A tyrosine flanked by hydrophobic side chains marks the binding site on this target, a PPC domain-containing protein from Bacteroidota. The binder is a helical miniprotein of 64 residues. All structures and binding outcomes here are computed, not measured.

Target sequence: MEFEQDNELIVIRLWKDEEILSSLTEFCNSHQIKAGWISGIGAAEKIIAGYYDFIRKEYVWKEFEGVHEIVPLTGNISQIGEKVFLHLHINFTDHDLSSYGGHLKSAIVNPTLEVIVCKLTRPLVRFYDIETGLYLLKLSNNNI

Starting binder: RPATEADLAAAFAEFAAQRGEDEARQVVRSVVSNLYGNMGDLITDADLVQPVYDVFRDILPADQ

The two are predicted to dock like this:
């Protein structure tokens, strides 16, 4: 990947064959990015996306064949304990412009992905909620 | 210090004794599903010991 920072914004371009989730997670770890927002557009193949089953408290995944347009990739950067946690959703289209989407598990960039990261200065942390079985954002309701 | 597999096994047993084994197994499954679903290839089975341990410790009642 390549990147360039302008104030609190970082523009990233992922190269062909880079995996989206792991590449962006490693970028955040390497640059001490503990909180922020992610938005991106591009194309990918071997997309694995899913949804959360509230009864089973598990994700259900589907793998999609072929190269798709990403319209968009979106999500946030937070922490579970000391580990960076990327919560990413993806919407993508095939050659017939049929649209699919869900929670992103994995996708391989082809030929490029263009990403903007908006950094926050304070860490965002998550906590495990036994009722939902999800790691939810822990927010303090501080003054605006 | 980091939690060991033995620490996790003890925390699981304590939670199961208070809330039942089915609920304890569901916590493990949901934590694992969340972490593998969101961290992909950056996480291994060994990396799951500490997060699962921490969840059990966080939701158990505080000592009196």
């Amino acid at each position: 990947m390549e990147f360039e920072q302008d104030n609190e914004l970082i523009v990233i371009r992922l190269w062909k064959d880079e995996e989206i989730l792991s590449s962006l997670t490693e970028f955040c770890n390497s640059h001490q990015i503990k909180a922020g927002w992610i938005s991106g557009i591009g194309a990918a193949e071997k997309i694995i996306a899913g949804y959360y089953d509230f009864i089973r408290k598990e994700y259900v995944w589907k793998e999609f064949e072929g190269v798709h347009e990403i319209v968009p990739l979106t999500g946030n950067i937070s922490q579970i304990g000391e580990k960076v946690f990327l919560h990413l959703h993806i919407n993508f289209t095939d050659h017939d412009l049929s649209s699919y989407g869900g929670h992103l598990k994995s996708a391989i960039v082809n030929p490029t992905l263009e990403v903007i990261v908006c950094k926050l200065t304070r860490p965002l942390v998550r906590f495990y909620d036994i009722e939902t079985g999800l790691y939810l954002l822990k927010l303090s309701n501080n003054n605006i | 210090r980091p939690a060991t597999e033995a620490d996790l096994a003890a925390a699981f047993a304590e939670f199961a004794a208070q809330r039942g084994e089915d609920e304890a197994r569901q916590v493990v499954r949901s934590v694992v599903s969340n972490l593998y679903g969101n961290m992909g290839d950056l996480i291994t089975d060994a990396d799951l010991v500490q997060p699962v341990y921490d969840v059990f410790r966080d939701i158990l009642p505080a000592d009196q």

The tyrosine is target Y128. It and its neighbors I130 and Y135 meet the binder's second and third helices, while the end of helix 2 and the following loop reach target F85 and H103. Each design is built on and compared with the baseline, the best sequence so far.

## Design 1: E23D/N34F

E23D/N34F, in helix 2, is expected to hurt binding. Binder E23 originally rests on target I130, while N34 hydrogen-bonds to the backbone of target G133, which a phenyl ring cannot do. The variant has no reliable pose, so neither substitution can be singled out.

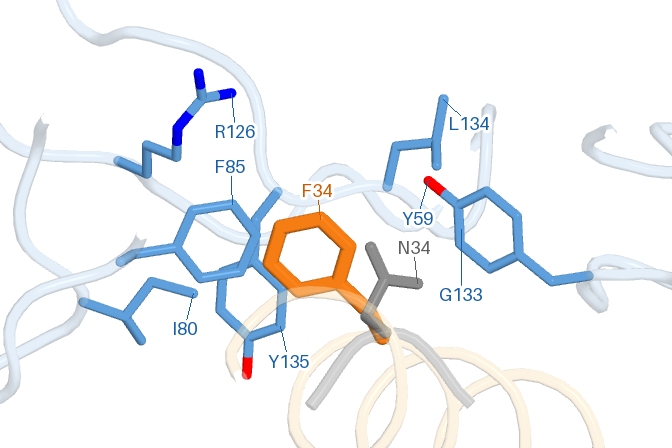
N34F overlaid on the earlier pose, with the old side chain gray, the new one orange, and target residues including G133, L134 and Y135 blue. Here and below, any dashes link polar atoms that lie close in one sampled model; the discussion ignores those that don't recur across predictions.

## Design 2: E23D/V27P

With E23D/V27P, predicted binding is reduced. Binder V27 normally covers target Y128 and I130. The new contacts are uncertain, but proline probably distorts helix 2, and E23D may also contribute.

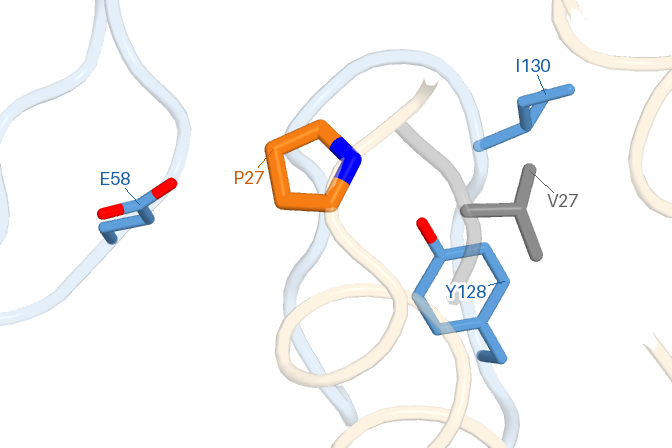
V27P overlaid on the earlier pose, near target Y128 and I130.

## Design 3: L42V

L42V is predicted to be strongly beneficial. In the binder's loop, leucine lies against target S22, T25 and E26, whereas valine only grazes target K83. The backbones of binder Y36, G37 and N38 gain hydrogen bonds to target K105, H103 and L86, respectively, suggesting that the smaller side chain lets this segment settle closer. This design becomes the baseline.

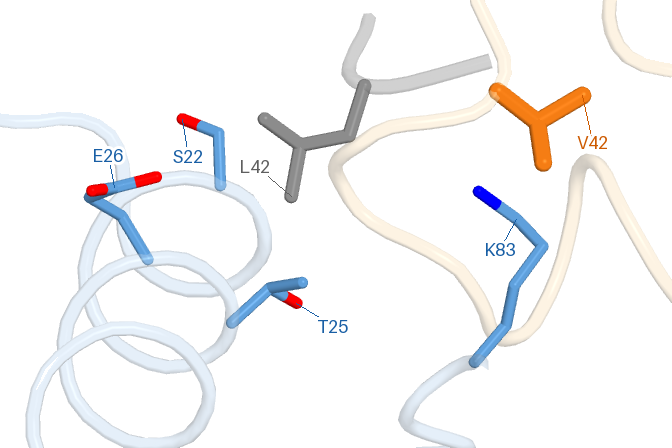
L42V with target S22, T25, E26 and K83.

## Design 4: V27G/N38V

The predicted effect of V27G/N38V is strongly negative, and no dependable pose emerges. Glycine removes the side chain covering target Y128 and I130. Valine, at the end of helix 2, lacks the amide that hydrogen-bonds to target H103. Either loss could matter.

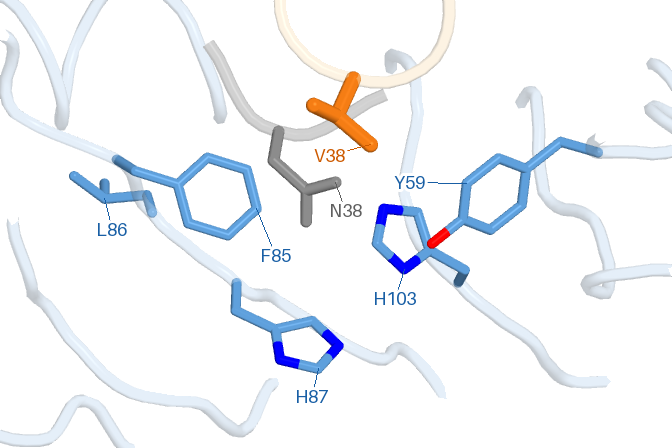
N38V with target F85, L86 and H103.

## Design 5: M39R/V55Q

M39R/V55Q is expected to hurt binding greatly. In the baseline, loop residue M39 lies against target I80, K83 and F85, and V55 in helix 3 meets target Y128 and Y135. The variant cannot be placed reliably, but charged or polar groups may suit these largely nonpolar contacts poorly.

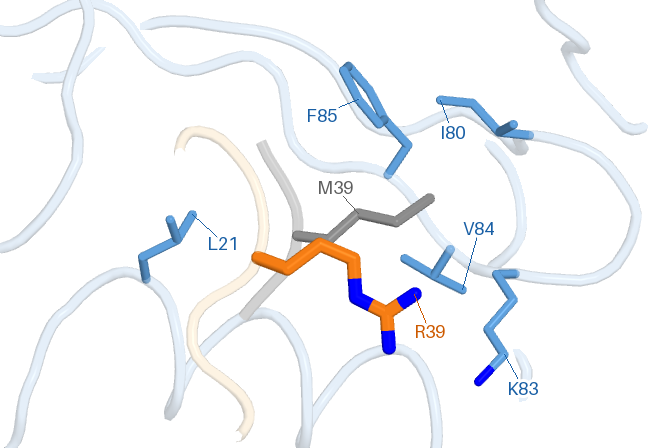
M39R with target I80, K83 and F85.

## Design 6: V31I/N38G

V31I/N38G is predicted to be deleterious. In helix 2, isoleucine keeps valine's contacts with target Y128 and Y135. Glycine preserves the backbone hydrogen bond to target L86 but gives up the contacts with F85 and H103, a plausible cost, although the substitutions are not separated.

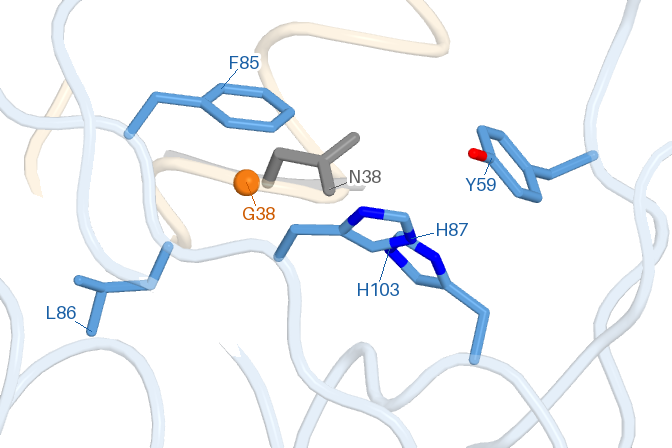
N38G beside target F85, L86 and H103.

## Design 7: M39W/V55W

Predicted binding is sharply reduced by M39W/V55W. Both binder positions already touch the target, near F85 and Y128 respectively, and tryptophan may be too bulky at one or both. Without a trustworthy pose, crowding remains a conjecture.

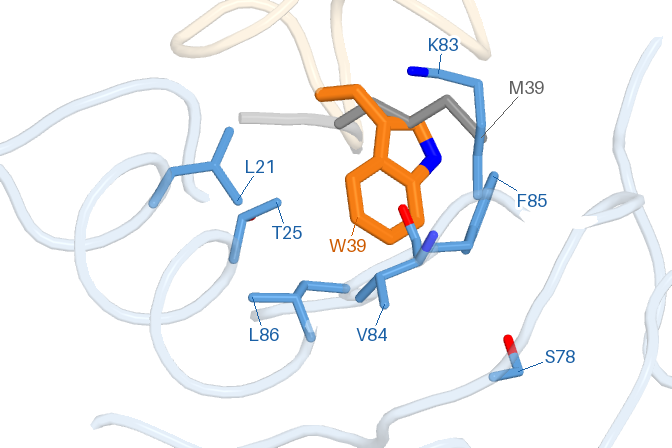
M39W overlaid on the earlier pose, near target K83, V84 and F85.

## Design 8: R29Y/S30A

R29Y/S30A, in helix 2, has a strongly negative predicted effect. In the baseline, binder R29 only brushes target R56 and E58, while S30 hydrogen-bonds to target Y128. Losing the serine hydroxyl is one possible cause and adding a ring is another, but the new pose is too uncertain to tell.

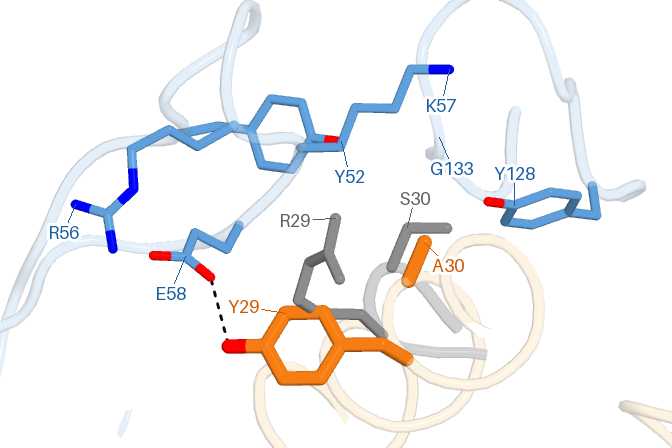
R29Y/S30A with target R56, K57, E58 and Y128.

## Design 9: N34Q

N34Q is expected to hurt binding. Binder N34 hydrogen-bonds to the target backbone at both G133 and Y135. Glutamine keeps the Y135 bond but trades G133 for target Y59, and the backbone bond between binder N38 and target L86 disappears. One extra methylene seems enough to disturb the fit.

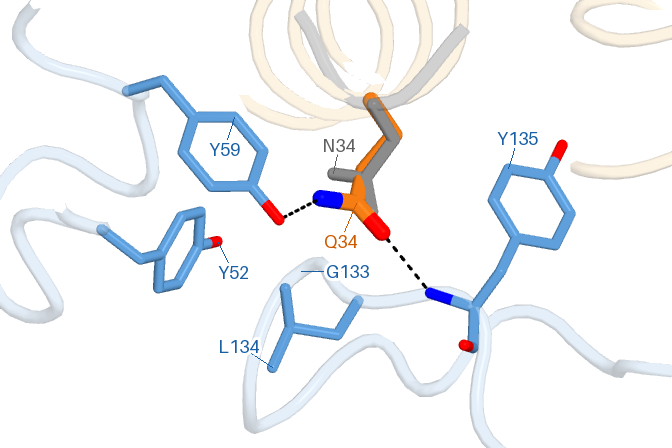
N34Q with target Y59, G133 and Y135.

## Design 10: L35R/D41G

L35R/D41G is predicted to be highly deleterious. Binder position 35, in helix 2, shifts from target Y135 to I80, and binder V31 and N34 lose their packing and hydrogen bond, respectively, with Y135. In the loop, glycine gives up aspartate's contacts with target T25, N29 and K83. Arginine may unsettle the hydrophobic patch, though its effect is not isolated.

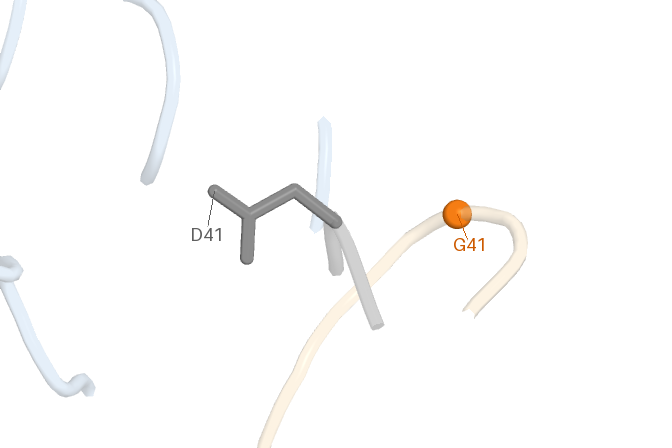
D41G with the old binder overlaid on the new pose and no target residue close enough to draw.

## Design 11: S33A/N38Y

With S33A/N38Y, predicted binding is greatly reduced and the pose is unresolved. Alanine removes the helix 2 hydroxyl that bonds to the backbone of target Y59. Tyrosine may be too large for asparagine's place between target F85 and H103.

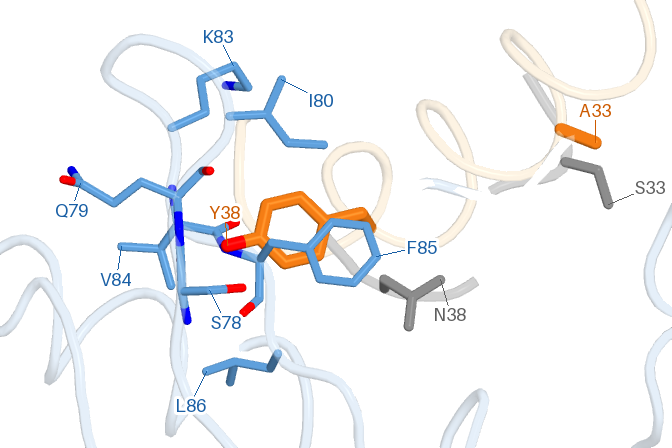
S33A/N38Y overlaid on the earlier pose, with target I80, K83, F85 and L86.

## Design 12: N34H

The predicted effect of N34H is strongly negative. No convincing pose is found, but a rigid imidazole probably cannot reproduce asparagine's bonds to the target backbone at G133 and Y135. As with glutamine, being polar appears insufficient without the matching geometry.

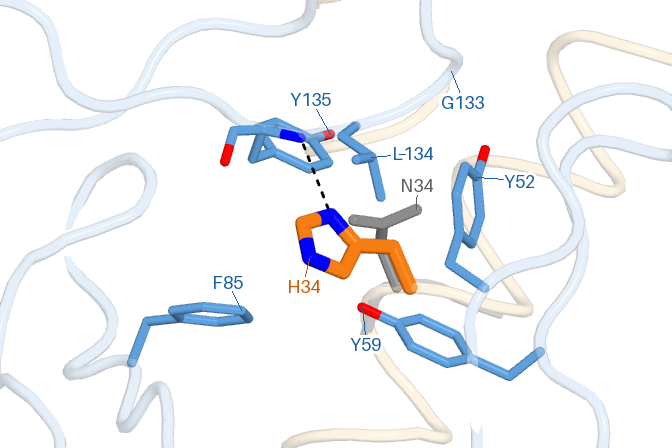
N34H with target G133, L134 and Y135.

## Design 13: Y36E/P51T

Y36E/P51T is expected to help binding. Binder position 36, in helix 2, loses its backbone bond to target K105 and only skims that lysine and L21. Position 51, in helix 3, remains at the fringe of target Y135. Elsewhere, binder S30 gains a bond to the backbone of target K57 while several packing contacts shift. Glutamate may be attracted to K105, but the contacts do not clearly explain the gain. Both substitutions join the baseline.

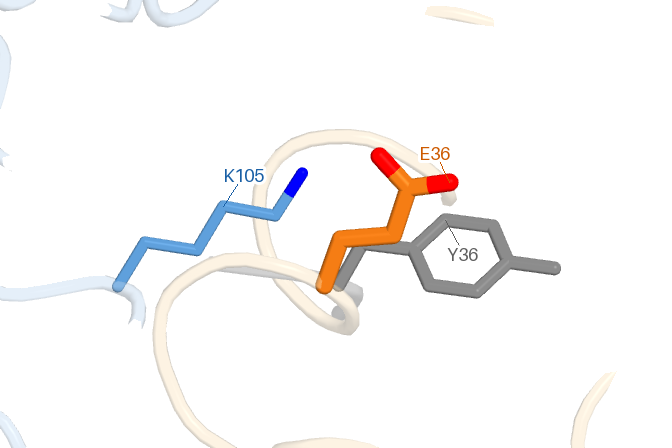
Y36E with target K105.

## Design 14: A6D

Predicted binding is essentially unchanged by A6D. Neither side chain at this helix 1 position makes lasting contact with the target, and the substitution is not carried forward.

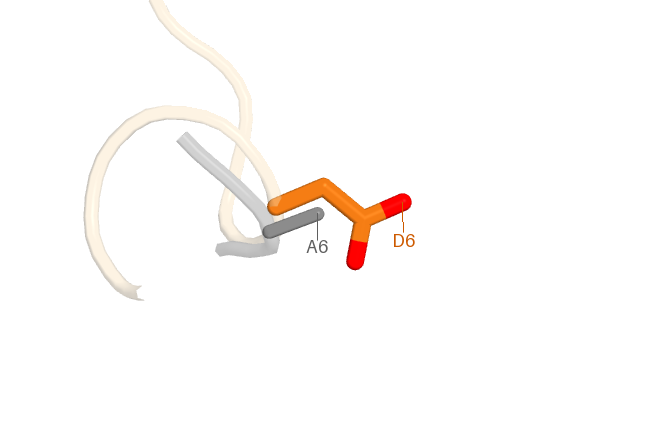
A6D, with no target residue close enough to draw.

## Design 15: N38D

N38D is predicted to be strongly deleterious. Aspartate still touches target F85 and bonds to H103, but loses asparagine's packing and backbone bond with L86. Because the two side chains are nearly the same shape, the likely problem is a negative charge, or a missing amide donor, in a partly nonpolar site.

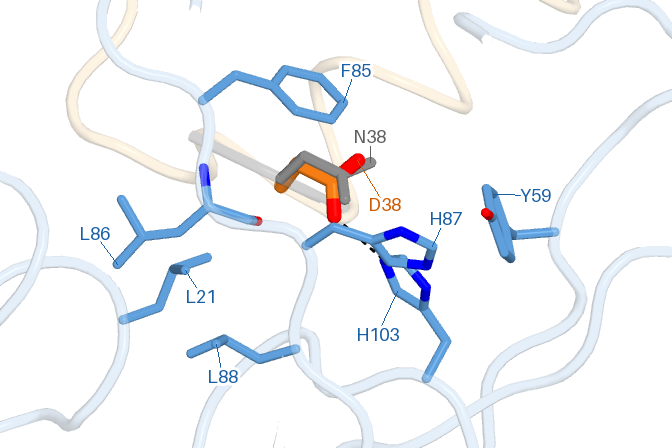
N38D among target F85, L86, H87 and H103.

## Design 16: D41G/P61E

Predicted binding is improved by D41G/P61E. Binder position 41 loses its backbone bond to target S22, and position 61, in helix 3, has no steady target contact before or after. Binder S30 and I59 gain packing against target G133 and Y128, respectively. A subtle repositioning may be responsible, but neither substitution can take sole credit. Both enter the baseline.

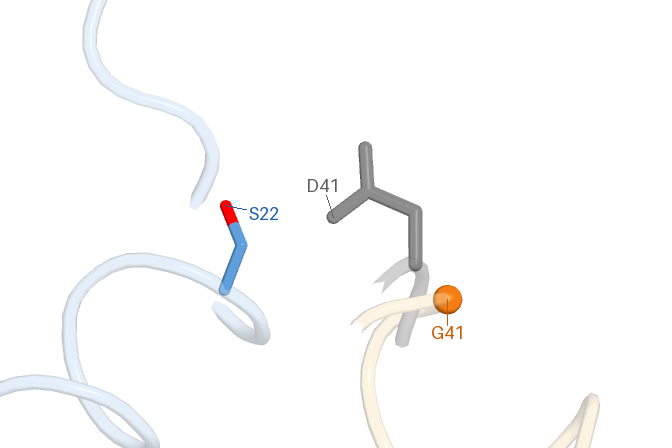
D41G with target S22.

## Design 17: E23R/V31A

E23R/V31A is expected to hurt binding considerably. Arginine keeps the contact with target I130 and forms a salt bridge with E131, but approaches the positive K57. Alanine still touches target Y128, while binder I59 loses that contact. Charge repulsion, thinner packing or both may outweigh the new bridge.

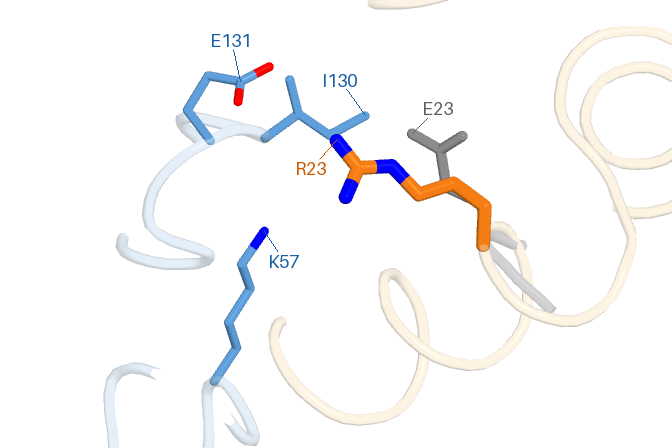
E23R with target K57, I130 and E131.

## Design 18: N38D/M39F

The predicted effect of N38D/M39F is strongly negative. Phenylalanine stays on target K83 but exchanges I80 for V84 and F85. Aspartate here retains the bonds to target L86 and H103, so the contacts offer little explanation. Its charge remains a suspect, given the result for N38D alone.

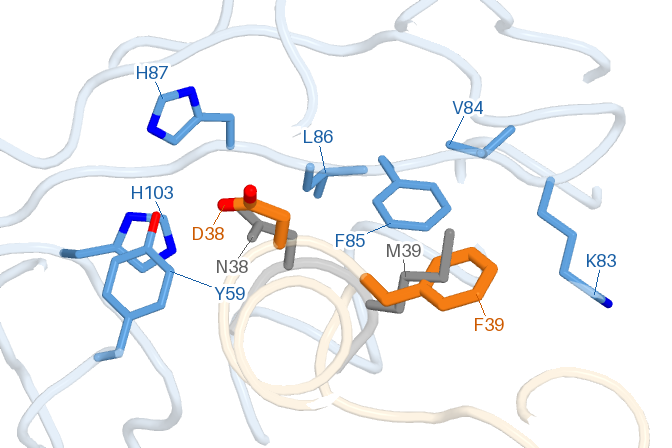
N38D/M39F with target K83, V84, F85, L86 and H103.

## What the predictions favor

The best design is design 16, which carries Y36E/D41G/L42V/P51T/P61E. Its predicted binding is greatly improved over the start, and its interface is modelled with confidence.

Final binder: RPATEADLAAAFAEFAAQRGEDEARQVVRSVVSNLEGNMGGVITDADLVQTVYDVFRDILEADQ

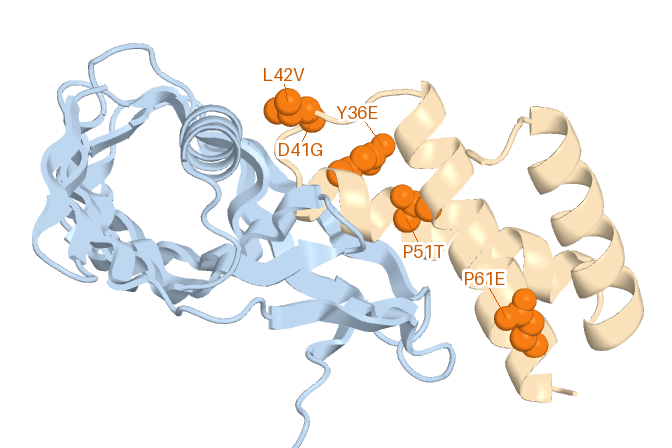
The final complex, with the target pale blue, the binder pale orange, and side chains that differ from the start as orange spheres.

The predictions favor a binder whose second helix combines hydrophobic packing with short polar side chains. Binder V27 and V31, supported by F15, V55 and I59 from the other helices, cover target Y128 and I130. Binder S30, S33 and N34 hydrogen-bond to the target backbone, N38 engages target F85, L86 and H103, and the flexible M39 lies against target I80 and K83.

The clearest preferences, from single substitutions, are for asparagine at binder positions 34 and 38 and valine over leucine at 42. Y36E/P51T and D41G/P61E are favored only as pairs. Other paired designs suggest, less directly, avoiding proline or glycine at 27, alanine at 30, 31 or 33, arginine at 23 or 35, and bulky aromatic or strongly polar side chains at 39 and 55. At the two asparagines, even the conservative N34Q and N38D are predicted to weaken binding.